The target was the HTH HARE-type domain-containing protein from Rubritalea.

Target sequence: MKPLEIAKTVLEAKGGFLHFNDIATLAHEMQLCSEYELSDLPTLLSGALSKEVKTKKPVFSRIKDGKGGYEKGIYRLKKSQRFPKSGWGESPRGT

Starting nanobody binder, numbered sequentially along the chain: QVQLVETGGGLVQPGGSLRLSCAASGFTFSLADMGWARQVPGKGLEWVSYIDLDGDIYYQDSVKGRFTISRDNAKSTVYLQMNSLKPEDTAVYYCATWYIDPGTGRPAVSWGQGTQVTVSS

Folding the sequences together gives this model.
């Protein structure tokens, strides 16, 4: 799968917003990439996502940091279902 | 430290209403996604409703039209208005947050301790 397709699939499944390193780890856990692809995936995601958010009609967005910039390396889907599936991690007992 | 404190649970008759509140602290609330999940005894956890940092709202189909989620960023509080309650809505309701950890700068999740909602005649 192409990096942006991977990122979209991961963010749709997990909801919310993710750092591109976490997108890569989750993509491998979800079997969206081979282990040969995993070593380069964070770099490919960072490059592809940083370009995509600057396009005319982006699918992804960044989160404003309140200081005129953005939270580093964190991306989300701009207008998607963000209903948290199993991907919010720990159960209520696992705080 | 992140804290989520749920209030407003209780015992109510079918057709009744409850309003749940979740007071949050320890993170930048306006940059967090907030949600409600519930757990029926002996069954798994299921998501009920979710409101993101932009105010966009999502509901599970079984509660749509009956439940309303809202947030007040000034009070760092998320609400769940539950109307037309049914016995199958009986569960422990948990507040949850997807937030940016101020210590790491990375997204993290946290959950409240839960509040019991019982719908019975």
């Amino acid at each position: 799968m192409k990096p942006l397709e991977i990122a979209k699939t991961v963010l749709e499944a997990k909801g919310g917003f993710l750092h591109f390193n976490d997108i890569a780890t989750l993509a491998h856990e979800m079997q969206l990439c081979s282990e040969y692809e995993l070593s380069d995936l964070p770099t490919l995601l960072s490059g592809a996502l940083s370009k995509e958010v600057k396009t005319k009609k982006p699918v992804f967005s960044r989160i404003k940091d309140g200081k005129g910039g953005y939270e580093k390396g964190i991306y989300r889907l701009k207008k998607s279902q963000r209903f948290p599936k199993s991907g919010w991690g720990e159960s209520p007992r696992g705080t | 430290q992140v804290q989520l404190v749920e209030t407003g649970g209780g015992l109510v008759q079918p057709g009744g209403s409850l309003r749940l509140s979740c007071a949050a602290s320890g993170f930048t609330f306006s940059l967090a996604d907030m949600g409600w999940a519930r757990q029926v005894p002996g069954k798994g956890l299921e998501w009920v409703s979710y409101i993101d940092l932009d105010g966009d709202i999502y509901y599970q189909d079984s509660v749509k039209g009956r439940f309303t989620i809202s947030r007040d960023n000034a009070k760092s509080t998320v609400y769940l208005q539950m109307n037309s309650l049914k016995p199958e809505d009986t569960a422990v309701y948990y507040c949850a947050t997807w937030y940016i950890d101020p210590g790491t700068g990375r997204p993290a999740v946290s959950w409240g301790q839960g509040t019991q909602v019982t719908v019975s005649s």

All structures and changes in binding were computed by a predictive model rather than measured in the laboratory.

The first round introduced Y59S in the binder's CDR2, where Tyr59 only grazed target Phe83. The substitution was predicted to be advantageous and was carried forward. Ser59 made no consistent contact with the target, so the contacts did not explain the gain.

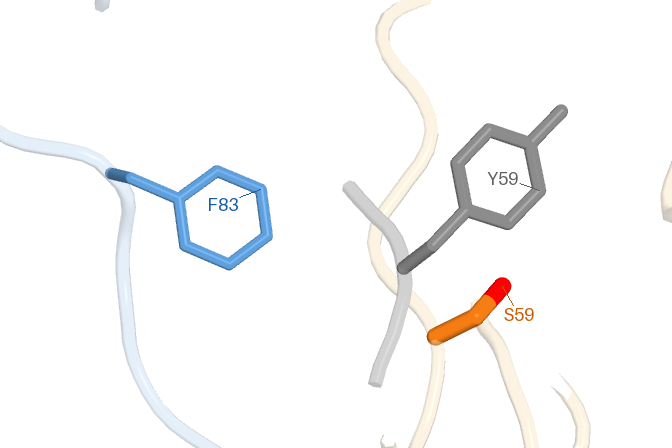
Y59S near target Phe83, with the old side chain in gray, the new one in orange and target residues in blue. These views use one predicted model apiece and draw its polar contacts as dashes; the text goes by what most predictions agree on, which may be fewer bonds.

The next round tested P107H in CDR3. Binder Pro107 lay against target Phe17, Leu18 and Ile74. The variant was far less likely to bind, by the model, than the best design so far, and was dropped. It could not be placed reliably on the target. In this sequence, the loop may have depended on the rigidity or compact, nonpolar shape of proline.

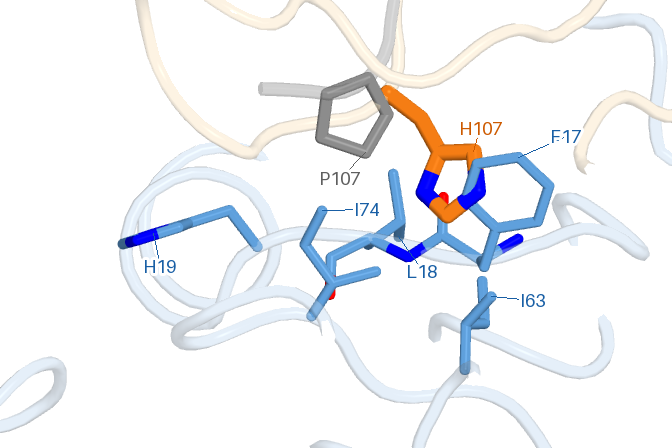
P107H overlaid on the earlier design's pose, with target Phe17, Leu18 and Ile74.

D33Y replaced a CDR1 aspartate that rested on target Phe17. The modelled interface deteriorated sharply, and the substitution was not kept. No dependable pose emerged, so any reason was tentative, but the much larger ring may have been hard to accommodate among the surrounding residues of this design.

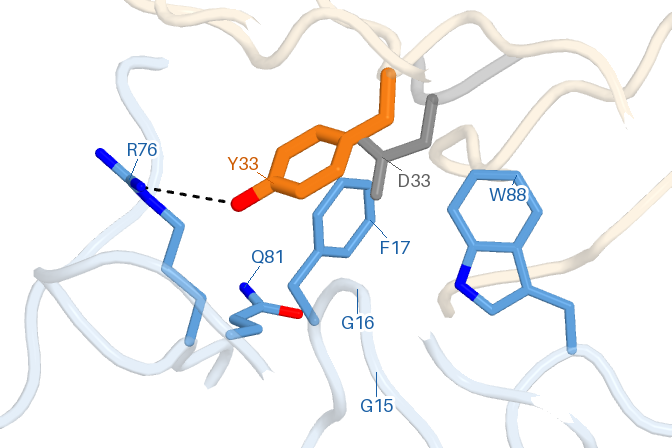
D33Y with target Gly15, Gly16, Phe17, Arg76 and Trp88.

Round four combined L53Q in CDR2 with G105M in CDR3. Binder Leu53 packed against target Phe17, Ile63 and Arg76, whereas Gly105 only brushed target Ile74. The pair was inferior by the score and was discarded. Gln53 instead lay against target Lys64 and hydrogen-bonded to its backbone, while Met105 made no lasting contact.

Elsewhere, binder Leu31 reached target Asp65 and Gly66, and binder Asp33 formed a salt bridge with target Arg76. However, binder Trp98 lost its hydrogen bond to the target Phe17 backbone and its contact with Leu18, and binder Ile100 left target Ile74. The new contacts apparently did not compensate for a loosened hold on the hydrophobic patch, although neither substitution could be blamed alone.

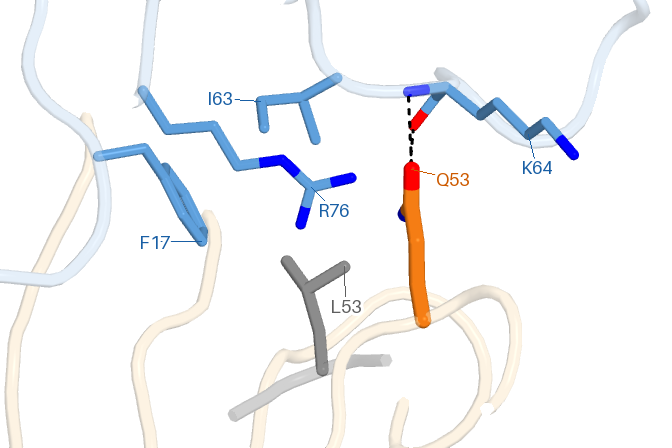
L53Q with target Phe17, Ile63, Lys64 and Arg76.

L53E was then paired with W98T in CDR3. Besides the Leu53 contacts, this involved binder Trp98, which covered target Gly16, Phe17 and Leu18 and hydrogen-bonded to the Phe17 backbone. The variant was expected to be a much weaker binder and was set aside. Its placement was uncertain. Both substitutions removed nonpolar surface from around target Phe17, a plausible shared cause.

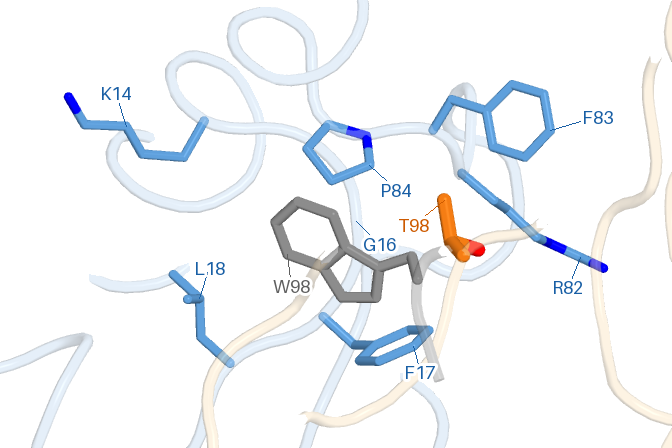
W98T with target Lys14, Gly16, Phe17 and Leu18.

Round six changed two CDR3 residues, through W98D and I100Y. Binder Trp98 sat on target Gly16 to Leu18, and Ile100 contacted target Phe17, Glu71 and Ile74. The combination was predicted to be severely damaging and was not retained. No reliable complex was obtained. Burying a carboxylate against hydrophobic residues is generally costly, and the tyrosine may also have crowded its site.

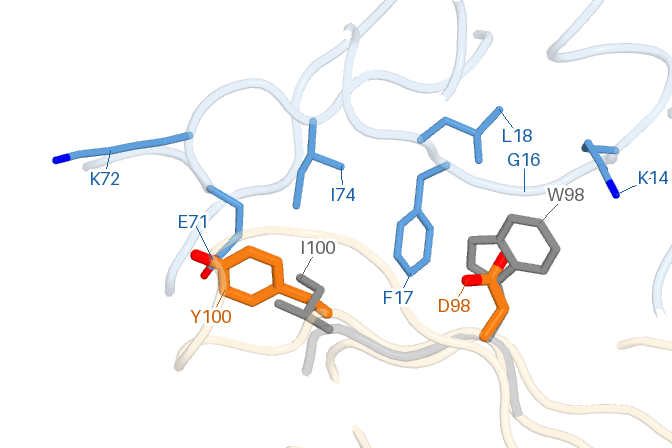
W98D and I100Y overlaid on the earlier design's pose, with target Phe17, Leu18, Glu71 and Ile74.

W98Q was tested alone, replacing the indole that lay across target Gly16, Phe17 and Leu18. The modelled interface deteriorated, and tryptophan was kept. Binder Gln98 preserved the hydrogen bond to the target Phe17 backbone and touched Phe17 and Trp88, but no longer covered Gly16 or Leu18. This suggested that the hydrogen bond was not sufficient and that the broad ring surface also contributed.

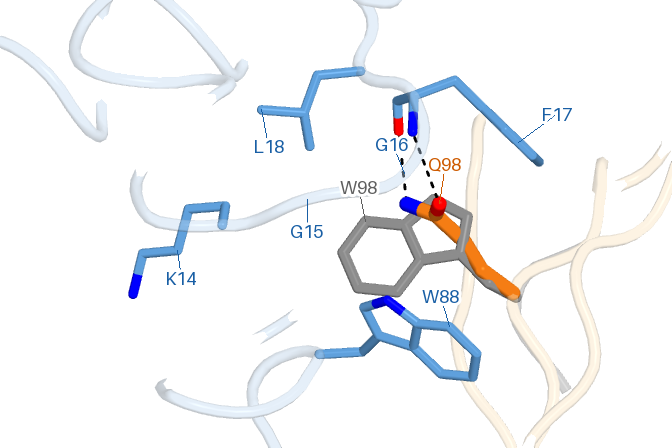
W98Q with target Gly16, Phe17, Leu18 and Trp88.

Round eight combined Y58Q in CDR2 with V109I in CDR3. Binder Tyr58 packed against target Phe83, and Val109 was in marginal contact with target Glu90. The variant was less likely to bind, by the model, and was dropped. Gln58 stayed against target Phe83 and hydrogen-bonded to the backbones of Ser80 and Phe83, while Ile109 remained at the fringe of Glu90. Binder Asp52 gained a salt bridge with target Arg82, but framework Trp47 lost contact with target Trp88. The added polar bonds may have been worth less than the aromatic packing they replaced, though the two substitutions were not separated.

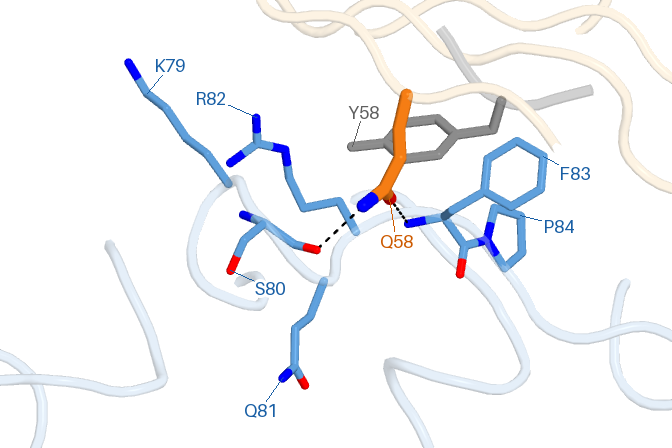
Y58Q with target Ser80, Arg82 and Phe83.

D54Q altered the CDR2 aspartate that formed a salt bridge with target Arg76. It was predicted to be damaging and was not adopted. Binder Gln54 made only glancing contact with target Arg76 and Lys78. A neutral amide cannot form a salt bridge, so the lost charge pairing on this basic surface was the likely cause.

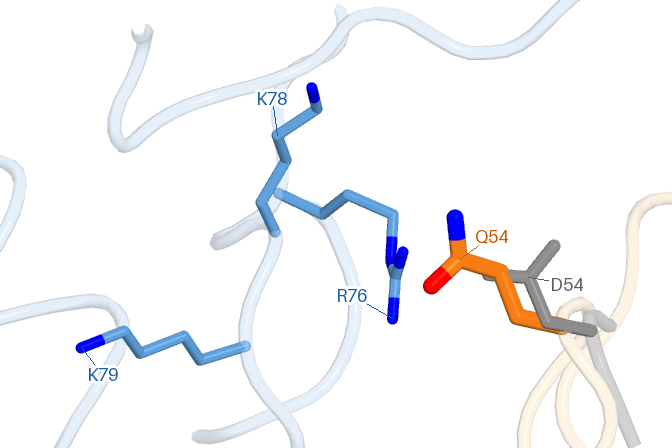
D54Q with target Arg76, Lys78 and Lys79.

In round ten, L53S shortened the binder side chain that contacted target Phe17, Ile63 and Arg76. The result was far inferior by the score, and leucine was retained. The model found no convincing pose. Because this substitution was made alone, it pointed to the importance of binder position 53, where serine was probably too small and polar to fill the hydrophobic site.

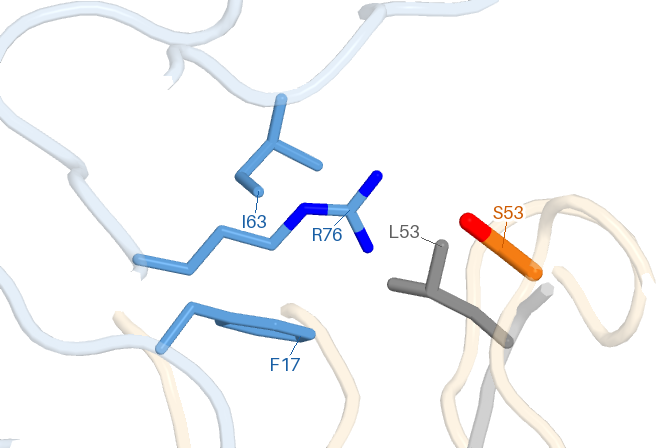
L53S with target Phe17, Ile63 and Arg76.

D33L and D54E were introduced together. Binder Asp33 touched target Phe17, and Asp54 paired with target Arg76. This variant was expected to be a far weaker binder and was rejected. Its position on the target was unresolved. Glutamate preserved the negative charge, so either its extra length or the leucine at position 33 may have disturbed the fit.

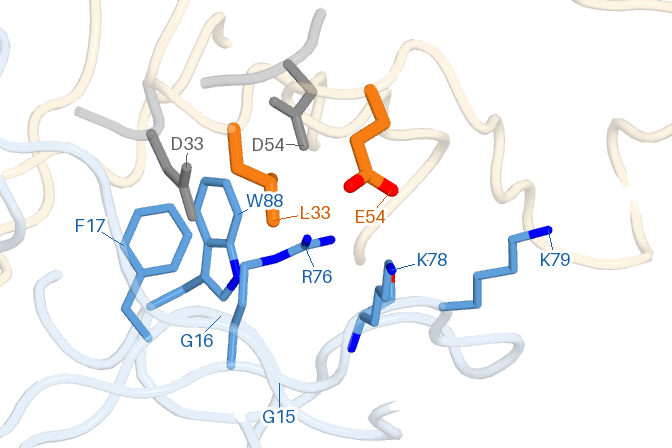
D33L and D54E with target Phe17, Arg76 and Trp88.

Round twelve joined L53E to D56Q, both in CDR2. Binder Leu53 lay on target Phe17, Ile63 and Arg76, while Asp56 had no persistent target contact. The modelled interface deteriorated greatly, and neither substitution was kept. No trustworthy pose was available. The result fitted a need for leucine's nonpolar packing, even with target Arg76 nearby to attract a glutamate, but an effect of D56Q could not be excluded.

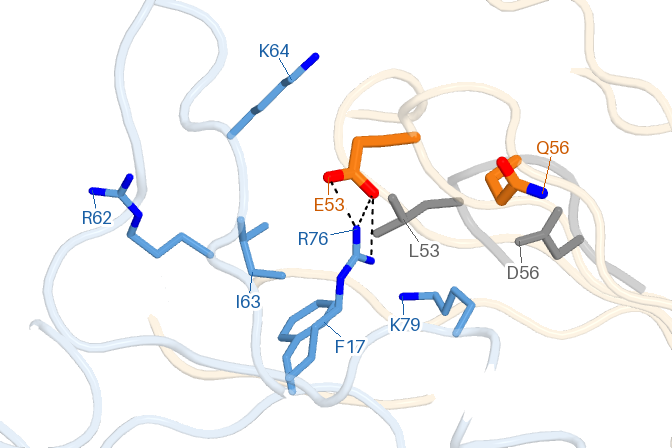
L53E and D56Q with target Phe17, Ile63, Arg76 and Lys79.

I57T in CDR2 was next combined with W98F. Binder Ile57 had no regular contact with the target, whereas Trp98 covered target Gly16 to Leu18 and bonded to the Phe17 backbone. The pair was predicted to be highly damaging and was abandoned. The binder could not be positioned with confidence. Phenylalanine is aromatic but smaller than tryptophan and lacks its hydrogen-bond donor, which may have mattered, as may an effect of I57T on the shape of CDR2.

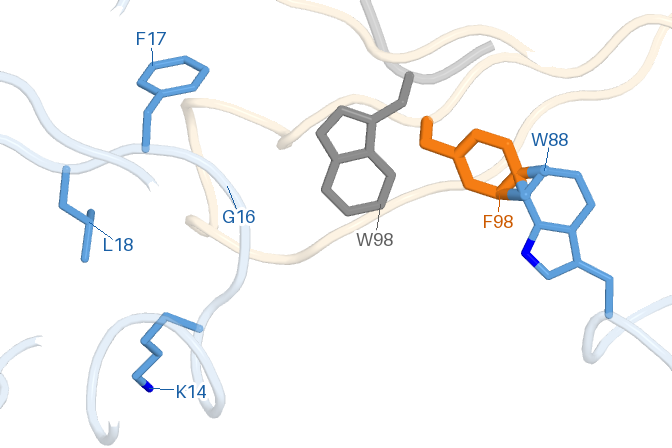
W98F with target Gly16, Phe17, Leu18 and Trp88.

Round fourteen tested L53F with W98M, replacing two binder residues that both packed against target Phe17. The variant was much less likely to bind, by the model, and was discarded. It too lacked a reliable pose. Both replacements were hydrophobic, suggesting that shape or hydrogen bonding also counted at one or both positions.

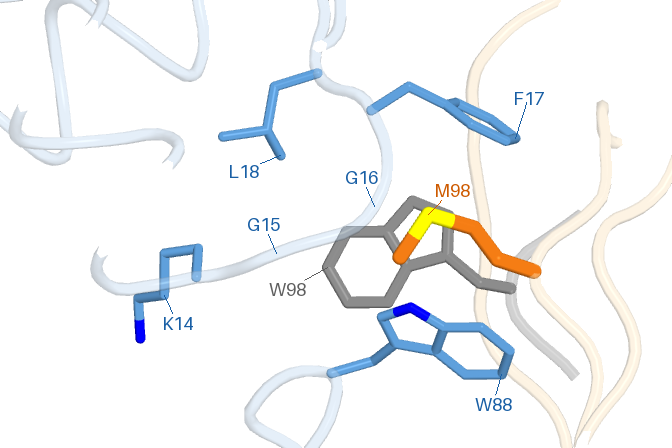
W98M with target Gly16, Phe17, Leu18 and Trp88.

L31K changed a CDR1 leucine that lightly touched target Phe17, Ile63, Lys64 and Glu71. The modelled interface improved, and this variant became the best design so far. Binder Lys31 packed against target Ile63 and Asp65, hydrogen-bonded to the Asp65 backbone and formed a salt bridge with Glu71. Binder Trp98 also gained contact with target Gly15, while binder Asp33 lost contact with target Phe17. The long, positively charged side chain probably suited this acidic edge by reaching polar partners that leucine could not use.

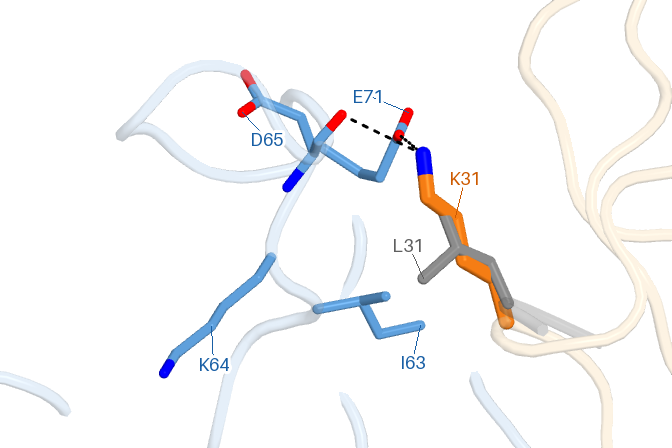
L31K with target Ile63, Lys64, Asp65 and Glu71.

Round sixteen introduced D33Y and P107H together into the Lys31 design. Here binder Asp33 rested on target Trp88, and Pro107 on target Phe17, Leu18 and Ile74. The variant was superior by the score, and both substitutions were carried forward. Tyr33 packed against target Gly15, Gly16, Phe17 and Trp88 and hydrogen-bonded to Arg76. His107 kept target Phe17 and Leu18, exchanging Ile74 for Asp22. Binder Leu53, Tyr58 and Trp98 lost contact with target Phe17, Gln81 and Gly15, respectively.

The tyrosine ring plausibly filled space between the target's aromatic residues, while histidine offered a polar group near an aspartate. Yet each substitution alone had been predicted to be severely damaging before Lys31 was present. The reversal could have reflected their pairing, the lysine or both, so neither could be credited individually.

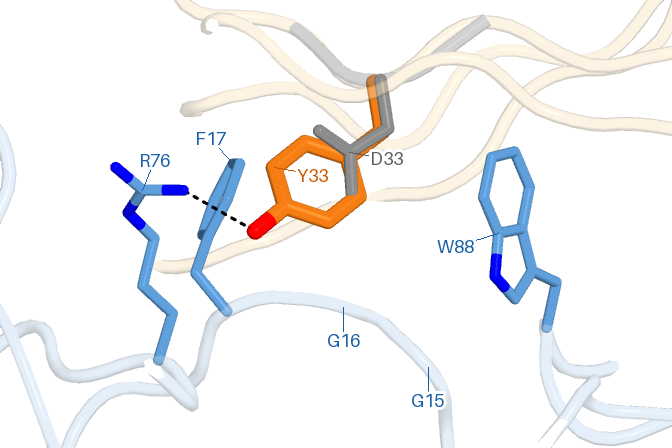
D33Y with target Gly15, Gly16, Phe17, Arg76 and Trp88.

W98I and V109Y were then made in CDR3. Binder Trp98 now contacted target Lys14, Gly16, Phe17, Leu18 and Trp88 and retained its bond to the Phe17 backbone, while Val109 packed against target Trp88. The variant was expected to be a much weaker binder and was not kept. No credible pose was found. Isoleucine offered neither the indole's surface nor its hydrogen bond, and tyrosine may have been too bulky beside target Trp88.

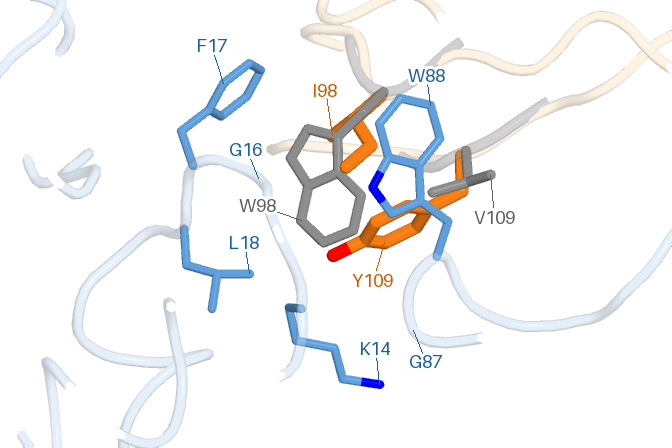
W98I and V109Y overlaid on the earlier design's pose, with target Phe17, Leu18 and Trp88.

The best design overall came from round sixteen and carried L31K, D33Y, Y59S and P107H. It was far superior to the starting nanobody by the score, and its interface was predicted with confidence.

Final sequence: QVQLVETGGGLVQPGGSLRLSCAASGFTFSKAYMGWARQVPGKGLEWVSYIDLDGDIYSQDSVKGRFTISRDNAKSTVYLQMNSLKPEDTAVYYCATWYIDPGTGRHAVSWGQGTQVTVSS

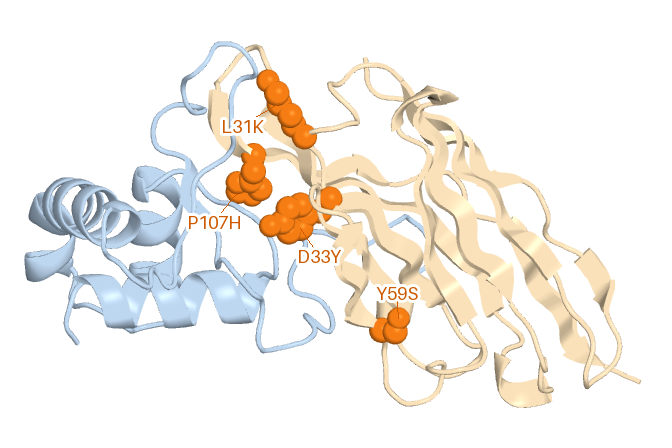
The final complex, with the target in pale blue, the binder in pale orange and side chains that differ from the start as orange spheres.

Overall, the predictions favored close nonpolar packing around target Phe17, Leu18, Ile63 and Trp88. At binder position 98 they favored tryptophan, which combined a broad ring with a hydrogen bond to the target backbone, and at position 53 they favored leucine. Binder Ile100 and Val109 extended this packing, while Trp47, Tyr50 and Tyr58 surrounded target Phe83, and Leu45, Tyr94 and Trp111 met target Pro92, although none of these was tested alone. Around this core, the model preferred complementary charges, with binder Lys31 facing target Glu71 and binder Asp54 facing target Arg76. The untested binder Arg106 likewise paired with target Asp22.

Serine was preferred to tyrosine at binder position 59 for reasons the contacts did not reveal, and Tyr33 and His107 were favored only together, in a design containing Lys31. The predictions argued against replacing binder Trp98, making position 53 small or polar, neutralizing Asp54, or giving up hydrophobic packing in exchange for additional polar contacts.